How can a nanobody grip a surface that is greasy in one spot, polar in the next and charged at its rim? That is the problem posed by this site on a bacterial VWFA domain-containing protein, where a strand lies beside a helix and an acidic loop follows. Each asks for different chemistry from the binder's CDR loops.

Target sequence: MSNIPFDPSKFTAPKAKPLPVVLLLDVSGSMSGEKIRNVNDAVRDMLDTFSDTENGETEIHVAIITFGSQVALHQPLASASDIHWQDLSAGGMTPLGTALQMAKAMIEDKDVVPSRAYRPTVVLVSDGGPNDAWEKPLNAFISDGRSAKCDRLAMAIGADADEAVLGKFIEGTSNRLFYAENAKQLRDFFKFVTMSVTIRTKSQTPNNVPEASAIDIQPVTIEARQDKQNSVTQSSSTEDGGYW

Starting nanobody: QVQLVETGGGLVQAGGSLRLSCAASGRTSLLTARAWFRQAPGTEREFVALIFGKIFTHYADSVKGRFVISRDNDKNMAYLQMNSLKSEDTAIYYCGANGINTRIQLGVDDTIKYWGQGTQVTVSS

Here is the predicted structure of the unmutated complex.
């Protein structure tokens, strides 16, 4: 230490780089009851895990946009450790197009998602199909600008979800469409998302999305649901009291 | 701590145009949303328009195609261009704003954090 001049810039760490996670959550009327309760529980658990994952170099920032009676920015983009969770309520229709436009406006705004941020993860969860003008917003989201470069994940809840729309949302990614018909499958999906993001925060290259096979939880895919539908019927009882 | 002041209200003939302005002062660098609401005598305050970020706009059905919301962040201004005015547009117009860390529910005033004092628009038949 004797002859080295003090350089305060050497001891001033740069601000941690954000890794944005944007949830697009269907809160339409069909989500009432066990579906929305299980989403609330799963998202709360995910946020708790993100808050515990702080490492000083990468911060997980979460935003939550809901679409139901209205489109809402339920949780503005903030560090997971600063979020005070408020439960979602279900009601109304499924204005997915408007929700996608709000999400894209957020992602494209460099004052909200700075250029120094890592590639965002965007998660779309729905139990139905859109009721508004959705095609142009969805096409713009997946093919134009910064939103097209995001990692995109989707889960269909139950048999009435619009698999074609959800499948289009993940076009151009290596992801398969995930599926949930009960509380356990829904929780497994959110655990998968949680682990995928957590692996990125600890990686030397956080912009690289891990292969699905590298994640210890494997949620049900639409393909696996169809294989199950073509096999012998099994017992339908569930531990969490629900089948959708 | 944000203060909003509306200007540009007044009397205009039906079919005419008017431009409202909303100046923001204080800690305005964190404003992510600007909005316009209106209230006619004897009614509830109703949503008119919102701009979120730079490109997302949302309008009440009653004004779509006639009104245009915009903002100029360098001047801390929001604008409402009102065209093809009708007598039904007569109201006090309020600008609203939300910061980056504030929830927004489209179409309702419950989540709007900052409000101006209002400016009267009167459309004569």

Residues are numbered sequentially along each chain, not by an antibody scheme. All structures and effects on binding described here come from computation, not laboratory measurement. Each design is built on the current lead, initially the starting nanobody, and compared with it.

What happens with F56→Y + L106→Y? The binder's F56, in CDR2, rests against T98, Q101 and M102 of the target helix. Its L106, in CDR3, touches target V71 and M102 and shares a backbone hydrogen bond with V71.

Prediction: The pair is predicted to weaken binding greatly and is dropped. The design has no reliable placement on the target. Two larger, more polar side chains may crowd the area around M102, but neither can be blamed individually.

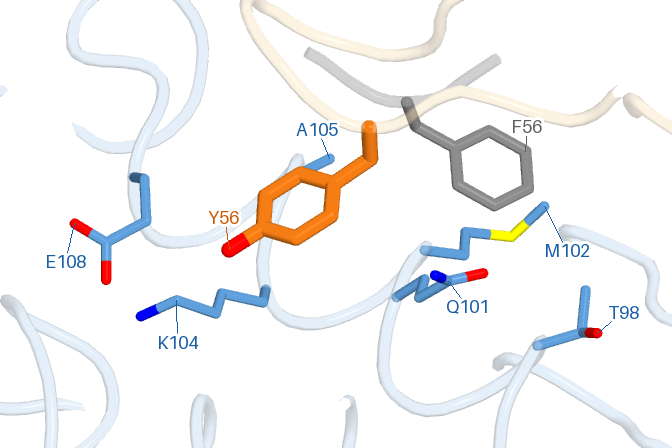
F56→Y near target T98, Q101, M102 and A105, with the old side chain gray, the new one orange and target residues blue. In every panel, a dashed line is a polar contact in that particular model; the description keeps to bonds found in a majority of the models.

What does N101→D do? This CDR3 asparagine only grazes the target's P76 and L77.

Prediction: The change is predicted to strengthen binding, and this design becomes the current lead. D101 itself just brushes P76, but binder I55 now reaches target E108 and binder I100 reaches V112. The benefit may be indirect, through how the loops settle.

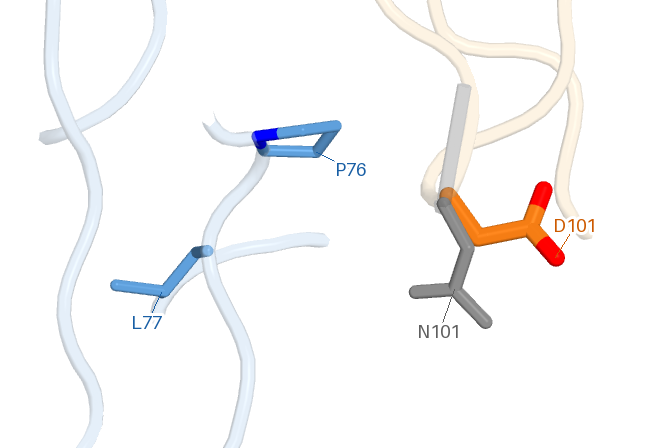
N101→D beside target P76 and L77.

How does F56→W fare, putting a double ring where the binder's phenylalanine meets target T98, Q101 and M102?

Prediction: Binding is expected to weaken sharply, so F56 stays. Tryptophan keeps T98 and Q101 but trades M102 for A105, while the binder's neighboring I55 loses A105 and E108. The larger ring probably sits differently and displaces its neighbor.

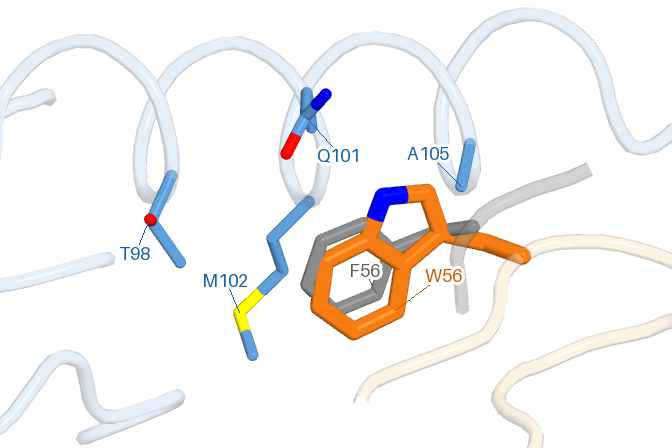
F56→W with target T98, Q101, M102 and A105.

What about R103→Y? This CDR3 arginine lies against target H74 and hydrogen-bonds to both its backbone and Q86.

Prediction: Tyrosine is predicted to weaken binding severely and is not kept. It touches A72 and H74, but both hydrogen bonds vanish, and binder I104 loses its side-chain contact with target L73. A rigid ring apparently cannot replace arginine's long reach and multiple hydrogen-bond donors.

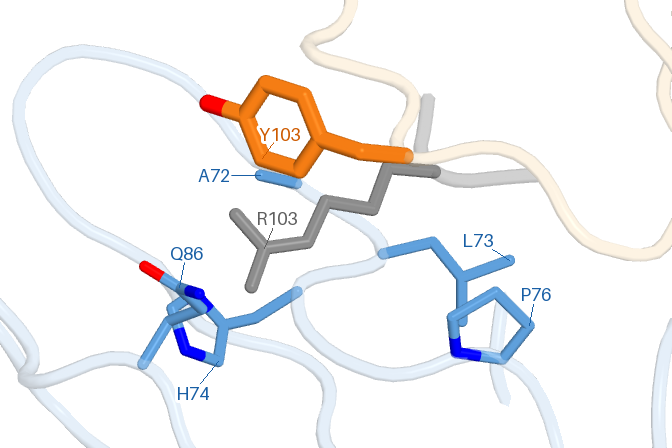
R103→Y among target A72, L73, H74, P76 and Q86.

What comes of T32→K + I55→D? The binder's T32, in CDR1, skims target V112, while its I55, in CDR2, leans on K104, A105 and E108 of the helix.

Prediction: Modelled binding is essentially unchanged, and the current lead stands. K32 forms salt bridges with the acidic D109 and D111 and touches V112. However, D55 finds no lasting partner, and binder F52 loses target M102. An electrostatic gain may cancel a loss of nonpolar contact, though neither change is tested alone.

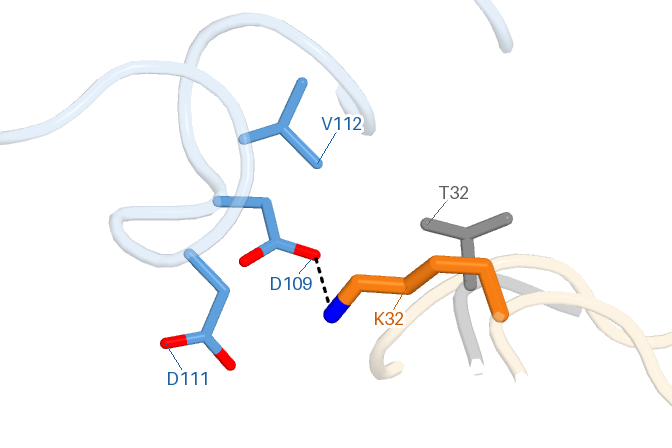
T32→K facing target D109, D111 and V112.

What follows from L106→M? The binder's leucine contacts target V71 and M102, and its backbone bonds to V71.

Prediction: This is predicted to weaken binding substantially, so leucine remains. Methionine keeps the same partners and the backbone bond, leaving the loss unexplained by contacts. Perhaps a branched, less flexible side chain fills this space better.

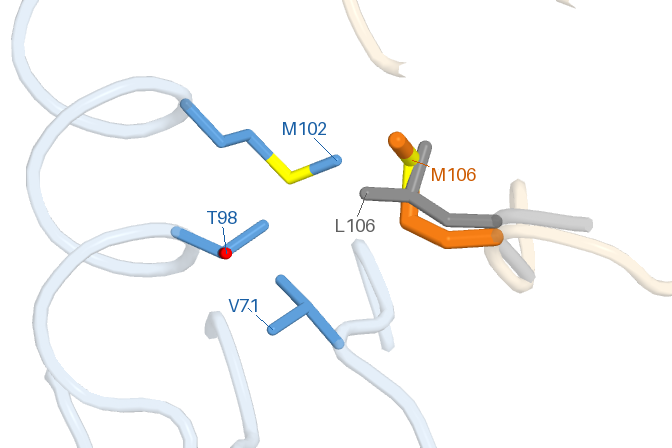
L106→M next to target V71, T98 and M102.

Does D101→E matter? It lengthens a CDR3 side chain that makes only glancing contact with target P76.

Prediction: Computed binding stays about level, and D101 is retained. Glutamate also just grazes P76, while binder V108 loses touch with target Q70. This peripheral position seems to accept either acid.

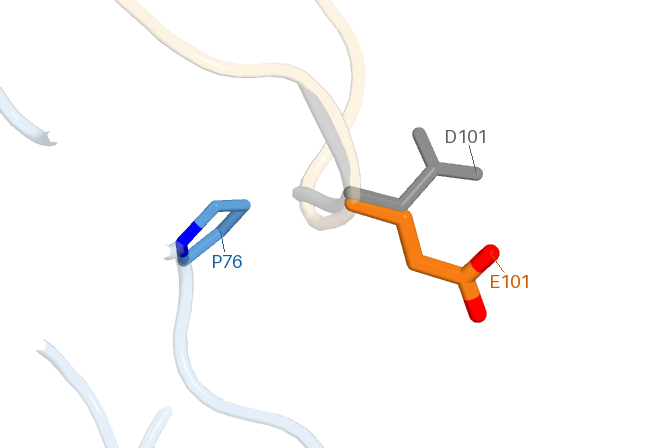
D101→E beside target P76.

What is the effect of G53→A + F56→I in CDR2? The binder's glycine lightly touches target D109, and its phenylalanine covers T98, Q101 and M102.

Prediction: Together they are predicted to weaken binding drastically, and both are discarded. No dependable binding arrangement emerges. Isoleucine may cover the helix poorly, or alanine may strain a turn that needs glycine's flexibility; this design cannot separate the two.

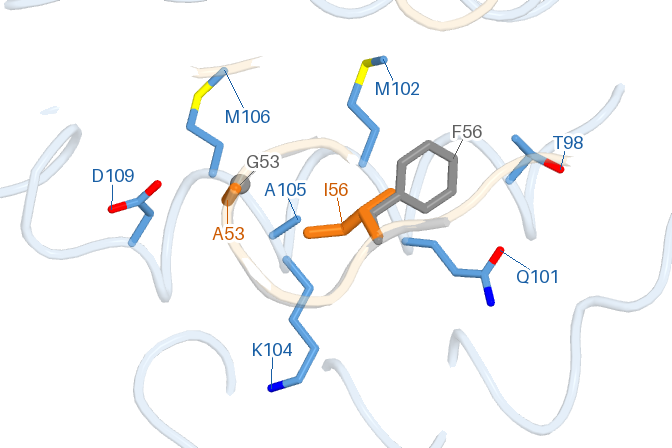
G53→A + F56→I laid onto the earlier design's pose, with target residues including T98, Q101, M102 and D109.

How about Q105→T? In the current lead, this CDR3 glutamine rests on A72 of the target strand.

Prediction: Threonine is predicted to strengthen binding and is carried forward in a new lead. It contacts both Q70 and A72, although binder V108 gives up Q70. Short and branched near the backbone, threonine favors an extended conformation, which may steady this stretch against the strand.

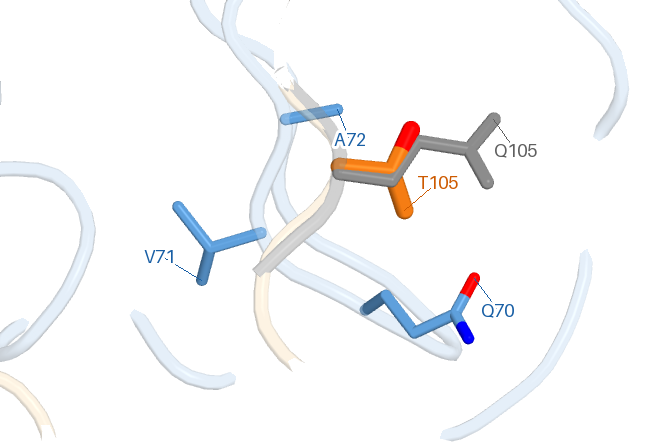
Q105→T alongside target Q70, V71 and A72.

What results from F56→S, which puts a small polar side chain where the binder's ring meets target T98, Q101 and M102?

Prediction: Much weaker binding is expected, so the current lead holds. Serine hydrogen-bonds to T98, but the binder shifts. Its F52 loses target L73 and M106, and its I55 loses A105, while its I100 picks up M106. With tryptophan also faring badly, the likely need is a nonpolar group of about phenylalanine's size and shape.

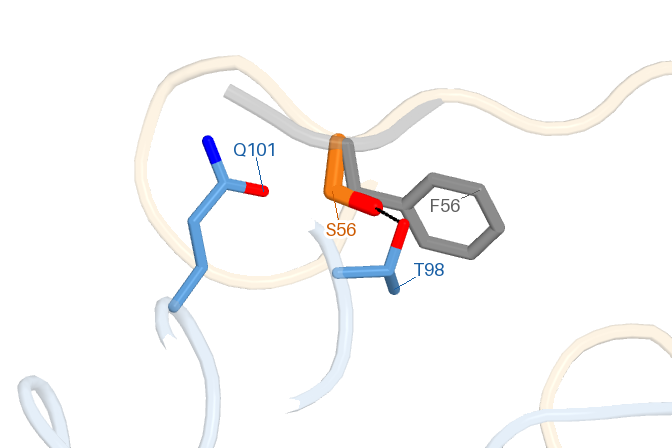
F56→S near target T98 and Q101, with the old binder laid onto the new pose.

How does R103→Y behave now that the binder carries T105? The arginine lies against target H74 and Q86, hydrogen-bonding to the H74 backbone and to Q86.

Prediction: The swap is again predicted to weaken binding, though less severely, and R103 stays. Tyrosine touches only H74. Losing the same bonds in two backgrounds suggests that they are what makes arginine valuable here.

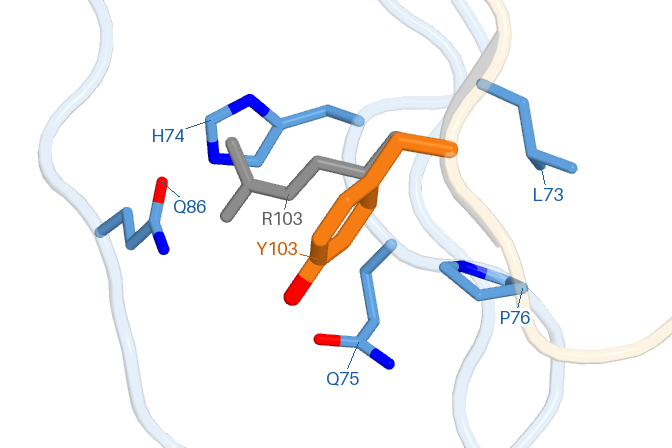
R103→Y with target L73, H74, Q75, P76 and Q86.

Where does T102→Q + I104→L take CDR3? The binder's T102 brushes target L73 and P76, while its I104 touches L73 and pairs with it backbone to backbone.

Prediction: The combination is predicted to strengthen binding and becomes the current lead. Q102 remains marginal, and L104 keeps the backbone bond but no longer sits closely against L73. The contacts do not explain the gain, and neither change can claim it alone.

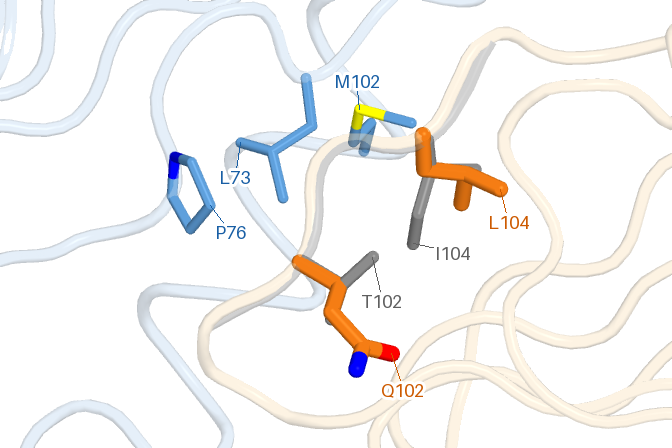
T102→Q + I104→L near target L73, P76 and M102.

What does L104→N bring? The binder's leucine is tied to target L73 by a backbone hydrogen bond, and asparagine is similar in size but polar.

Prediction: A steep drop in binding is computed, so L104 is kept. The backbone bond survives, yet over in CDR2, K54 loses its salt bridges to target D109 and D111, and I55 loses target K104. An amide may be poorly accommodated beside nonpolar L73 and M102, unsettling the wider interface.

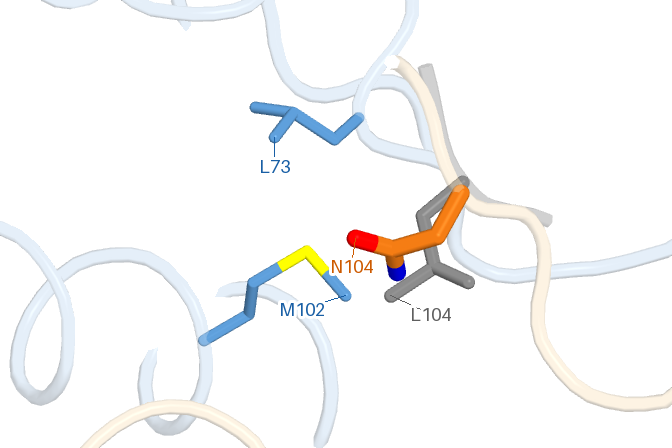
L104→N beside target L73 and M102.

What about F52→Y? This CDR2 ring nestles among the target's nonpolar L73, M102, A105 and M106.

Prediction: Binding is predicted to remain much the same, and F52 is retained. Tyrosine reaches the same residues, so the shared ring probably does the work, with the hydroxyl tolerated but adding little.

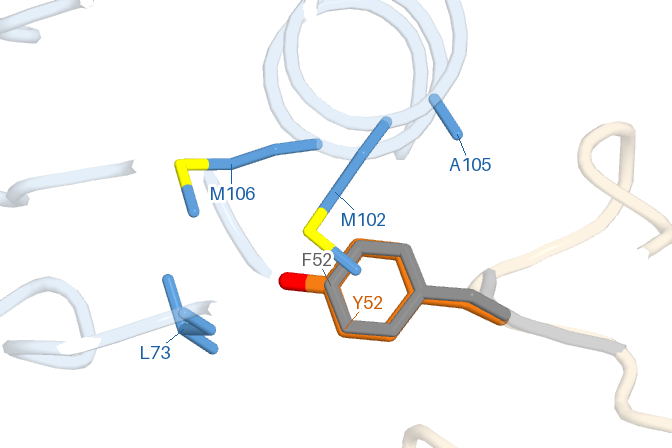
F52→Y among target L73, M102, A105 and M106.

How does S29→P + L104→V fare? The binder's S29, in CDR1, has no persistent target contact, and its L104 bonds to the backbone of target L73.

Prediction: No clear difference in binding is predicted, and neither change is adopted. P29 stays off the target and V104 preserves the backbone bond, while binder L30 gains contact with target D111 and binder K54 settles against D109. Although valine is not tested alone, the result fits a preference at binder position 104 for nonpolar side chains of varied shape.

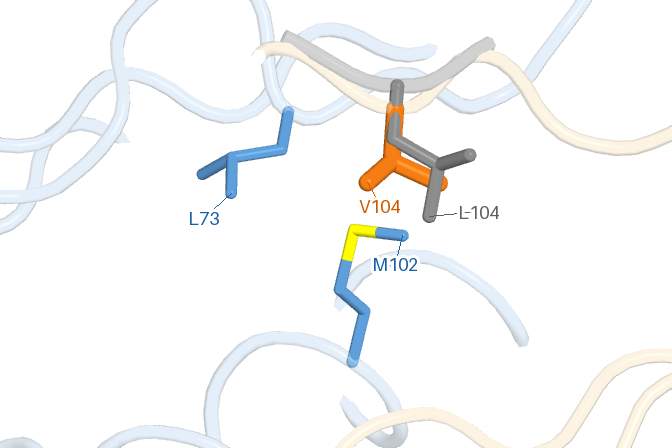
L104→V beside target L73 and M102.

The best design overall carries N101→D + T102→Q + I104→L + Q105→T, all in CDR3. It is predicted to bind far more strongly than the starting nanobody, and its interface is modelled with confidence.

Final sequence: QVQLVETGGGLVQAGGSLRLSCAASGRTSLLTARAWFRQAPGTEREFVALIFGKIFTHYADSVKGRFVISRDNDKNMAYLQMNSLKSEDTAIYYCGANGIDQRLTLGVDDTIKYWGQGTQVTVSS

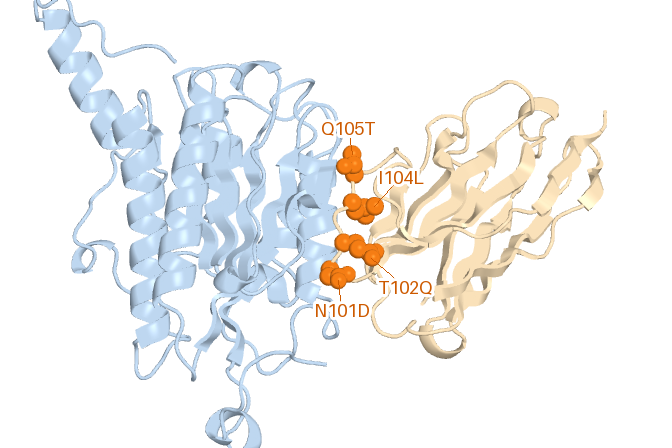
The final complex, with the target pale blue, the binder pale orange and side chains that differ from the start as orange spheres.

So what does this target want from a binder? Along its strand, the predictions favor a CDR3 whose backbone pairs with L73 and V71 through binder positions 104 and 106. They favor a nonpolar side chain at 104, threonine at 105 and leucine at 106, with arginine at 103 bonding to target H74 and Q86. At the peripheral binder position 101, either acid serves.

On the helix, they favor phenylalanine at binder position 56 and phenylalanine or tyrosine at 52, both contacting target M102. The best design also keeps I55 against the helix, I100 on target V112 and a positive K54 facing the acidic D109 and D111.

The changes to avoid are a much larger or smaller residue at binder position 56, tyrosine at 103, polar asparagine at 104 and even the seemingly mild methionine at 106. The predicted gains come from adjusting CDR3 around these anchors while leaving their chemistry intact.